Biochemist: The target is translation initiation factor IF-1 from Candidatus Absconditabacteria: MSNQDAIVVEGVVEKILGGGDYQIKIDDMDMVVKAYASGKIKKNNIKIIEGDRVQVELNEYDPQKGRIIYRSNISK

The starting nanobody is: QVQLQESGGGLVQAGGSLRLSCAASGRTSSIYLMGWFRQAPGKEREFVAAIVLKVGITNYADSVKGRFTISRDNAKNTVYLQMNSLKPEDTAVYYCAALVPQPGRPATYYWGQGTQVTVSS

Structural biologist: All structures here are models, and every verdict on binding is computed from them rather than measured.

Biochemist: Numbering each chain sequentially, the first mutant carries Y32E in CDR1 and Y109V in CDR3. Binder Y32 touches target I7 and hydrogen-bonds to the E60 backbone, while Y109 lies against target D28 and M29. What happens?

Structural biologist: Predicted affinity falls, and no reliable complex emerges. Both rings are lost, and a glutamate may be repelled by target E60. The starting design remains the parent.

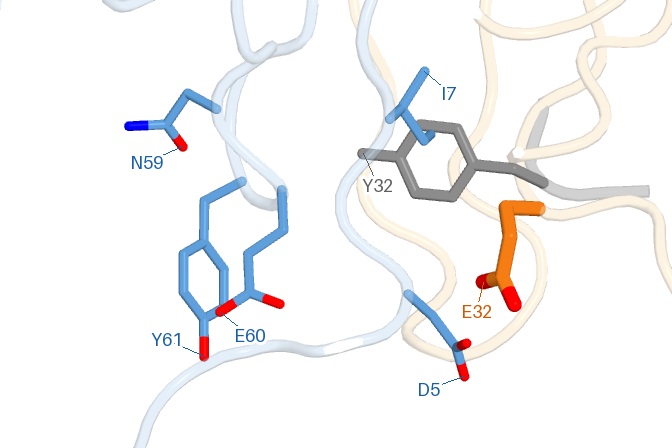
Y32E near target I7 and E60, with the old side chain gray, the new one orange and target residues blue. In every panel, a dashed line is a polar contact in that particular model; the text follows the consensus of the predictions, so the two can differ.

Biochemist: What about N59Y in CDR2 with P106L in CDR3? They touch target Q64 and the V8–E10 strand, respectively.

Structural biologist: Predicted affinity rises, making this the parent. The binder shifts, Y59 meets target M31, and L106 keeps the strand contacts while reaching Q55. Both may bury more nonpolar surface, though their contributions aren't separated.

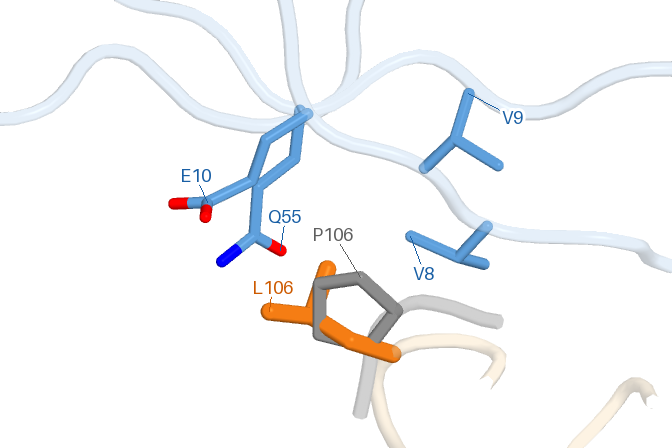
P106L beside target V8, V9, E10 and Q55.

Biochemist: And Y32N with Y59I? Binder Y32 now sits against target I7, L58 and E60, and Y59 against M31.

Structural biologist: Predicted binding is weaker. In a shifted pose, N32 retains only I7, and I59 moves to target P63 and Q64. A small amide probably covers this greasy patch poorly.

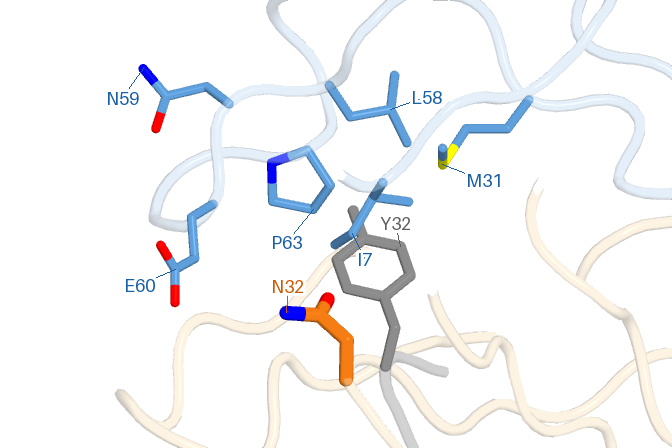
Y32N near target I7, L58 and E60.

Biochemist: Suppose we combine Y59N and Y109M, whose tyrosines contact target M31 and D28?

Structural biologist: Predicted affinity is essentially unchanged, so the parent stays. N59 hydrogen-bonds to target Q64, and M109 rests on M29. These contacts may compensate for those lost.

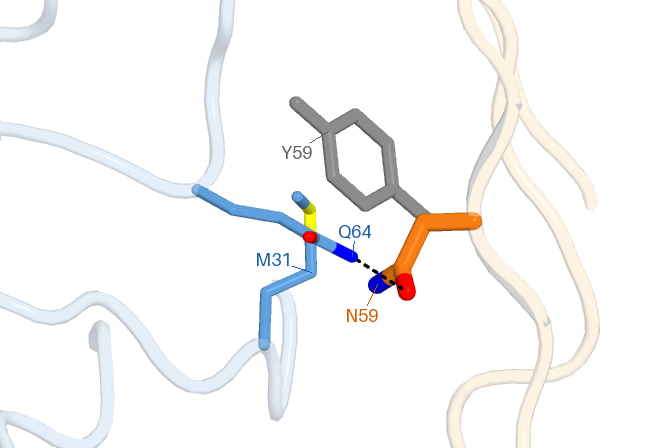
Y59N with target M31 and Q64, the old binder overlaid on the new pose.

Biochemist: How does Y32N fare alongside I57L? Binder Y32 covers target I7, L58 and E60, and I57 in CDR2 touches P63.

Structural biologist: Predicted affinity decreases sharply, and the model finds no convincing placement. Losing the ring is a likely cause, perhaps compounded by the different branching at 57.

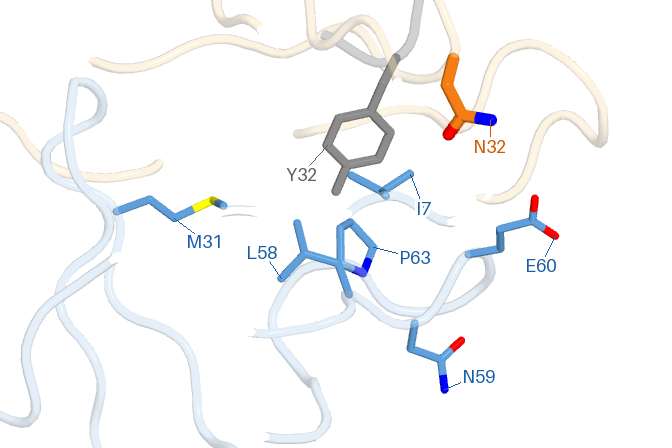
Y32N amid target I7, M31, L58 and E60.

Biochemist: Take Y32R with V52R. The tyrosine occupies that same patch, and V52 in CDR2 contacts target P63.

Structural biologist: Predicted affinity falls. The binder repositions, with R32 forming a salt bridge to target D5 and R52 hydrogen-bonding to the backbone of target N59 and E60. But R32 leaves L58, and binder K54 loses target Y61, so the new polar contacts apparently don't repay the lost packing.

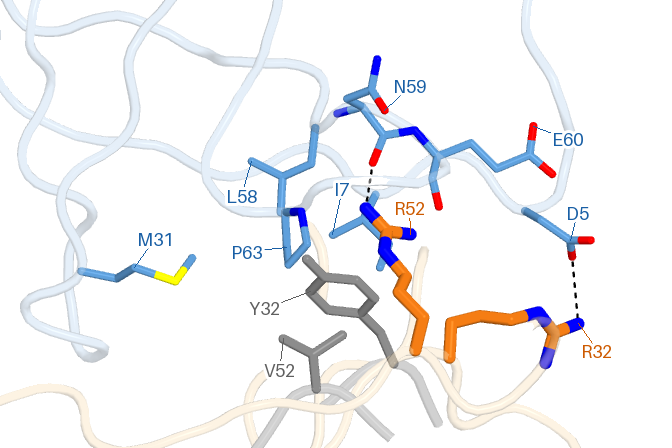
Y32R and V52R with target D5, I7, N59, E60 and P63.

Biochemist: What of I57V and Y59N, at residues touching target P63 and M31?

Structural biologist: Predicted binding is about as strong as before, and the parent is retained. The shorter V57 only grazes target Y61 and P63, while N59 returns to Q64. With asparagine tolerated twice, I suspect P106L supplies much of the earlier gain.

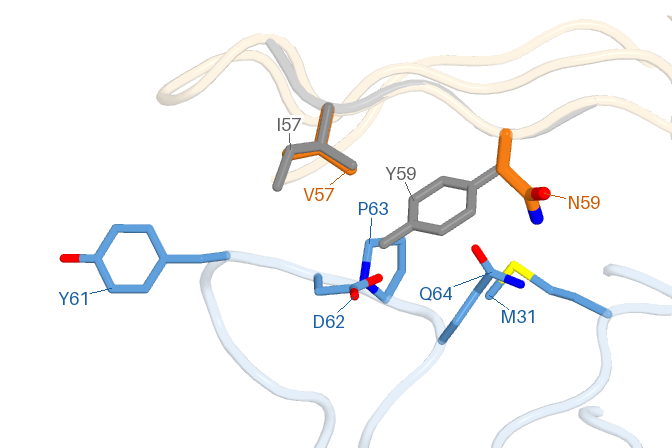
I57V and Y59N near target M31, Y61, P63 and Q64, with the old binder superimposed on the new pose.

Biochemist: Next come Y32F and K54R. Binder Y32 contacts target I7, L58 and E60, while K54 in CDR2 forms a salt bridge with E60 and a hydrogen bond with Y61.

Structural biologist: Predicted affinity increases, and both mutations carry forward. F32 keeps its neighbors and adds target M31 and P63. R54 preserves the salt bridge and still lies against Y61, though without the hydrogen bond. Dropping the hydroxyl may let the ring settle among nonpolar side chains, but arginine could contribute too.

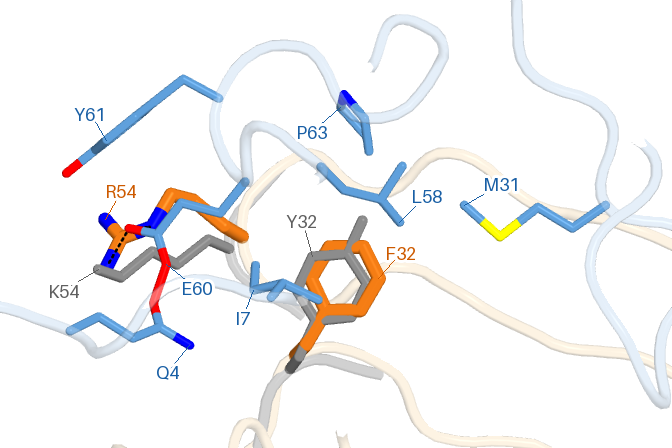
Y32F and K54R among target I7, M31, L58, E60, Y61 and P63.

Biochemist: What about A107M and Y109V in CDR3? Binder A107 makes a backbone hydrogen bond with target V8, and Y109 touches D28 and M29.

Structural biologist: Predicted binding is much weaker, with no dependable pose. Methionine might crowd the backbone pairing, and valine may be too short to replace the ring.

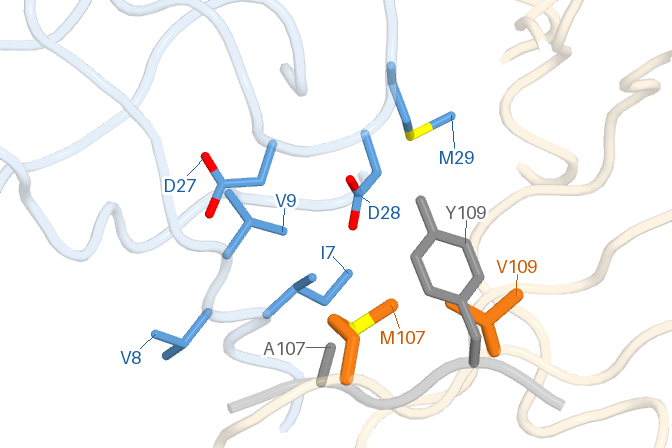
A107M and Y109V near target V8, D28 and M29.

Biochemist: Consider F32K with Y109K. Binder F32 nestles among target I7, M31, L58, E60 and P63, and Y109 adjoins D28 and M29.

Structural biologist: Predicted affinity falls steeply. K32 forms a salt bridge with target D5, and K109 forms one with D28, plus a hydrogen bond to the D27 backbone. Yet of the phenylalanine's partners only I7 remains, and 109 leaves M29. Exposed salt bridges compete with water and probably cannot replace that packing.

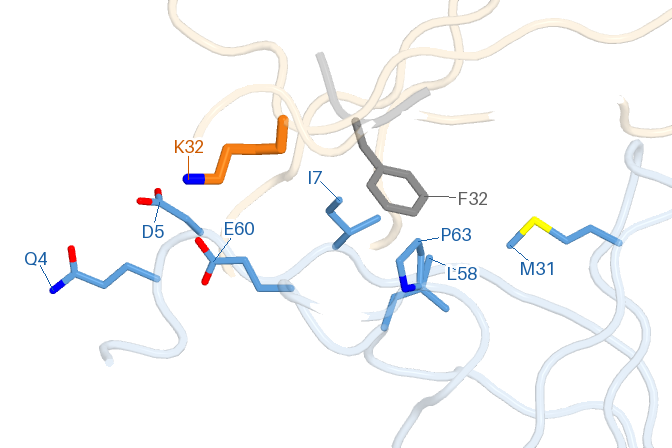
F32K with target D5, I7, M31, L58 and P63.

Biochemist: And L53R with Y109F? Binder L53 in CDR2 has no consistent partner, while Y109 contacts target D28 and M29.

Structural biologist: Predicted binding is stronger, so this becomes the parent. R53 adds a salt bridge to target E60, and F109 keeps M29 while leaving D28. Either could help, and here the added charge sacrifices no existing interface packing.

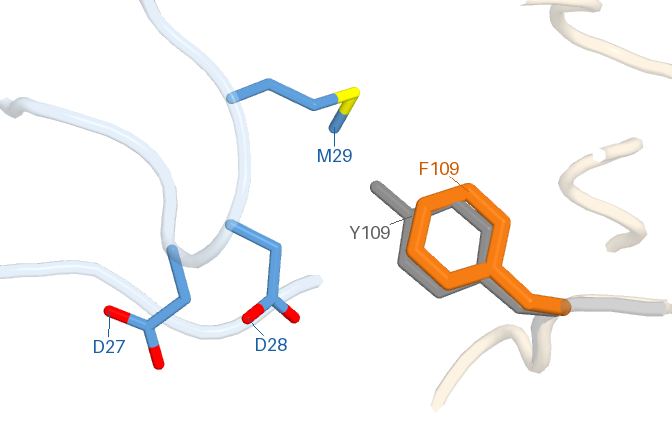
Y109F beside target D27, D28 and M29.

Biochemist: How about R54K with L99A? Binder R54 engages target E60 and Y61, and L99 in CDR3 only brushes V9 and M29.

Structural biologist: There is a large decrease in predicted affinity. K54 keeps both partners and adds a salt bridge to target D5, while A99 just grazes I7. Since lysine serves in earlier parents, I suspect L99A. Binder F32 loses target M31, so leucine may support the surrounding interface.

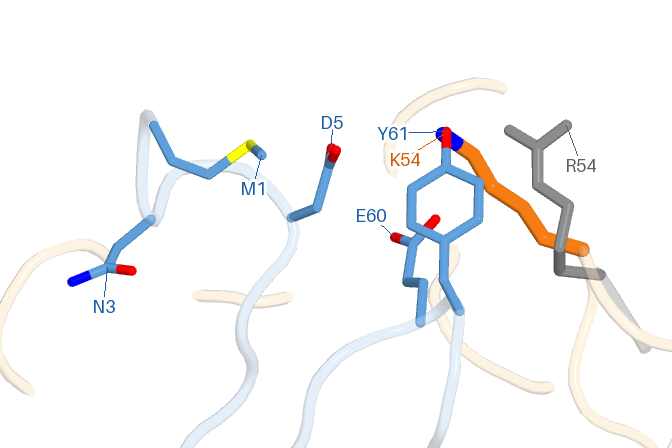
R54K with target D5, E60 and Y61.

Biochemist: Then F32I and I57V? Binder F32 fills the patch around target I7 and L58, and I57 touches P63 and Q64.

Structural biologist: Predicted affinity falls a long way, and the complex cannot be modeled with confidence. I57V is tolerated in an earlier pairing, which points toward F32I. Being hydrophobic seems insufficient there without a broad, flat ring.

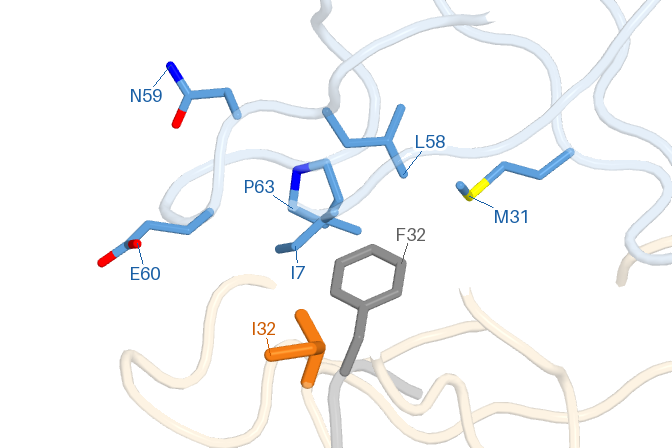
F32I near target I7, M31, L58 and P63.

Biochemist: What happens with L33F and A107I? Binder L33 in CDR1 touches target M29, and A107 pairs with the V8 backbone.

Structural biologist: Predicted binding is far weaker. F33 reaches target M29 and M31, but I107 touches I7 and loses the backbone bond. Binder L106 also loses V8 and V9, suggesting that the extra bulk pries CDR3 off the strand.

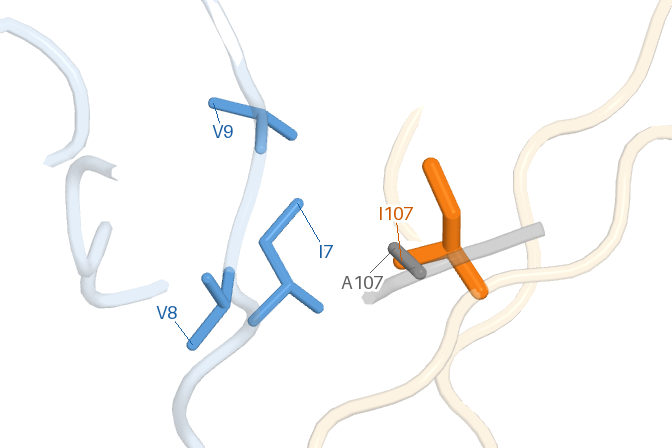
A107I beside target I7, V8 and V9.

Biochemist: And I57L with Y59H? Binder I57 rests on target P63 and Q64, and Y59 on M31.

Structural biologist: Predicted affinity decreases. H59 keeps M31 and gains a hydrogen bond to the target's D30 backbone, but L57 retains only Q64. Losing the proline contact may outweigh that gain.

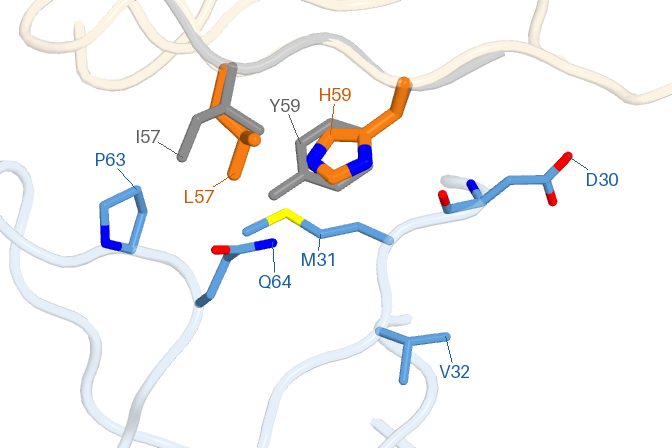
I57L and Y59H with target D30, M31, P63 and Q64.

Biochemist: Suppose L33F comes with R105M? Binder L33 contacts target M29, and R105 in CDR3 skims V8.

Structural biologist: Predicted affinity falls heavily, although both replacements keep those contacts. Binder F32 loses target M31, as in the other L33F mutant, and I57 loses Q64. The new ring may disturb its neighbor, though removing a positive charge near this acidic surface could also matter.

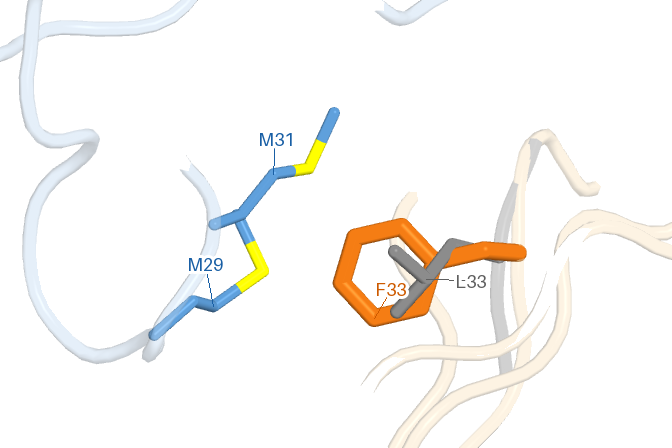
L33F near target M29 and M31.

Biochemist: What about R27Y with L99W? Binder R27 in CDR1 makes no lasting contact, and L99 lightly touches target V9 and M29.

Structural biologist: Predicted binding is substantially weaker. Y27 remains unengaged, while W99 lies against target V9, I26 and M29. The contacts don't explain the loss, though tryptophan might strain the fit.

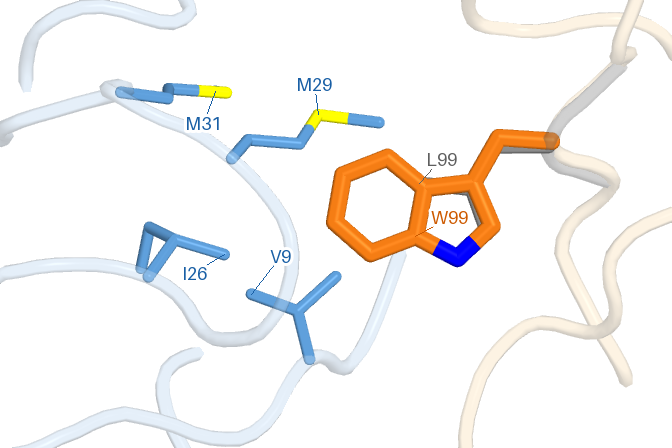
L99W among target V9, I26, M29 and M31.

Biochemist: How do Y59L and R105N fare? The tyrosine meets target M31, and the arginine grazes V8.

Structural biologist: Predicted affinity decreases markedly. L59 moves to target P63 and Q64, and N105 has no regular partner. Binder F32 loses M31 and L58, and framework F47 loses M29, so the cost may lie in loosened packing elsewhere.

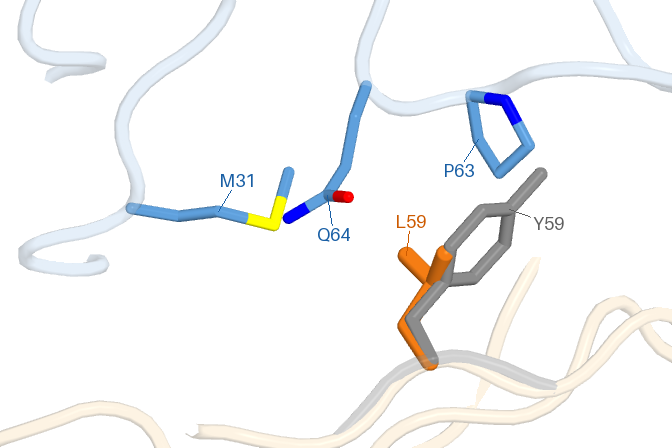
Y59L with target M31, P63 and Q64, the old binder placed onto the new pose.

Biochemist: And L99E with F109L? Binder L99 brushes target V9 and M29, and F109 leans on M29.

Structural biologist: Predicted binding is much weaker, and no trustworthy pose appears. Glutamate would bring a charge beside nonpolar residues, which is probably costly, and the ring at 109 is gone too.

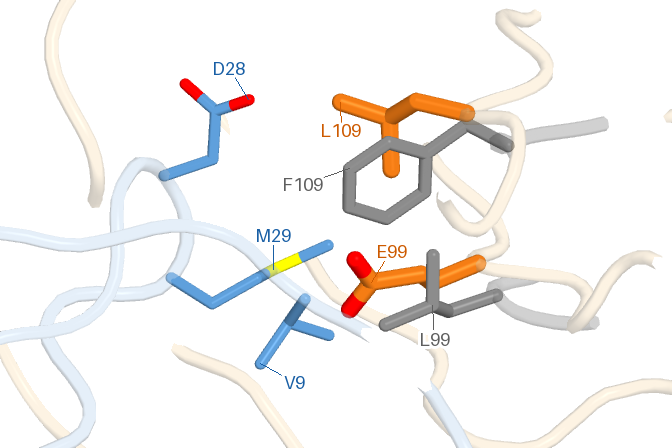
L99E and F109L near target V9, D28 and M29.

Biochemist: Which design is best overall?

Structural biologist: The one carrying Y32F, L53R, K54R, N59Y, P106L and Y109F. Its modeled interface is confident, and its predicted binding is far stronger than the starting nanobody's.

Its sequence is: QVQLQESGGGLVQAGGSLRLSCAASGRTSSIFLMGWFRQAPGKEREFVAAIVRRVGITYYADSVKGRFTISRDNAKNTVYLQMNSLKPEDTAVYYCAALVPQPGRLATFYWGQGTQVTVSS

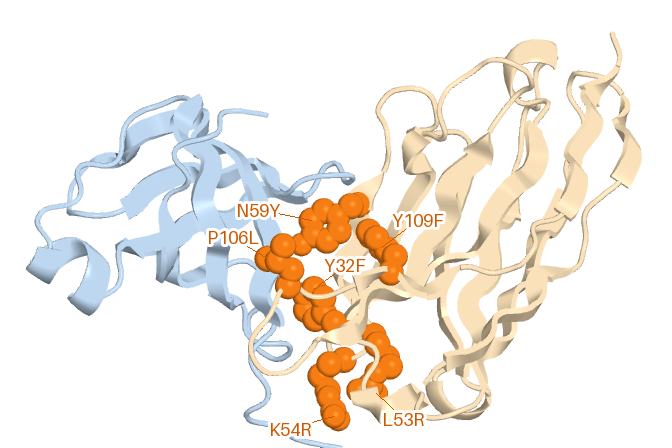
The final complex, with the target pale blue, the binder pale orange and side chains differing from the start as orange spheres.

Biochemist: So what does this target want from a binder?

Structural biologist: The predictions favor well-fitted nonpolar packing with positive charge at its edge, though paired mutations leave individual credit uncertain. Binder position 32 does best with an aromatic ring, phenylalanine in the best design, against target I7, M31, L58 and P63. Arginines at 53 and 54 suit target E60. Along the target's V8–E10 strand, leucine at 106 supplies packing, and a small alanine at 107 preserves the backbone bond.

Around target M29, the models favor L33, F47 and F109 on the binder, with leucine kept at 99 despite its light contacts. Binder V52, V55 and I57 cover target P63, while 59 accepts tyrosine or asparagine. The predictions disfavor extra bulk at 33 and 107, replacing L99 or R105, and above all trading the ring at 32 for a charged or smaller side chain.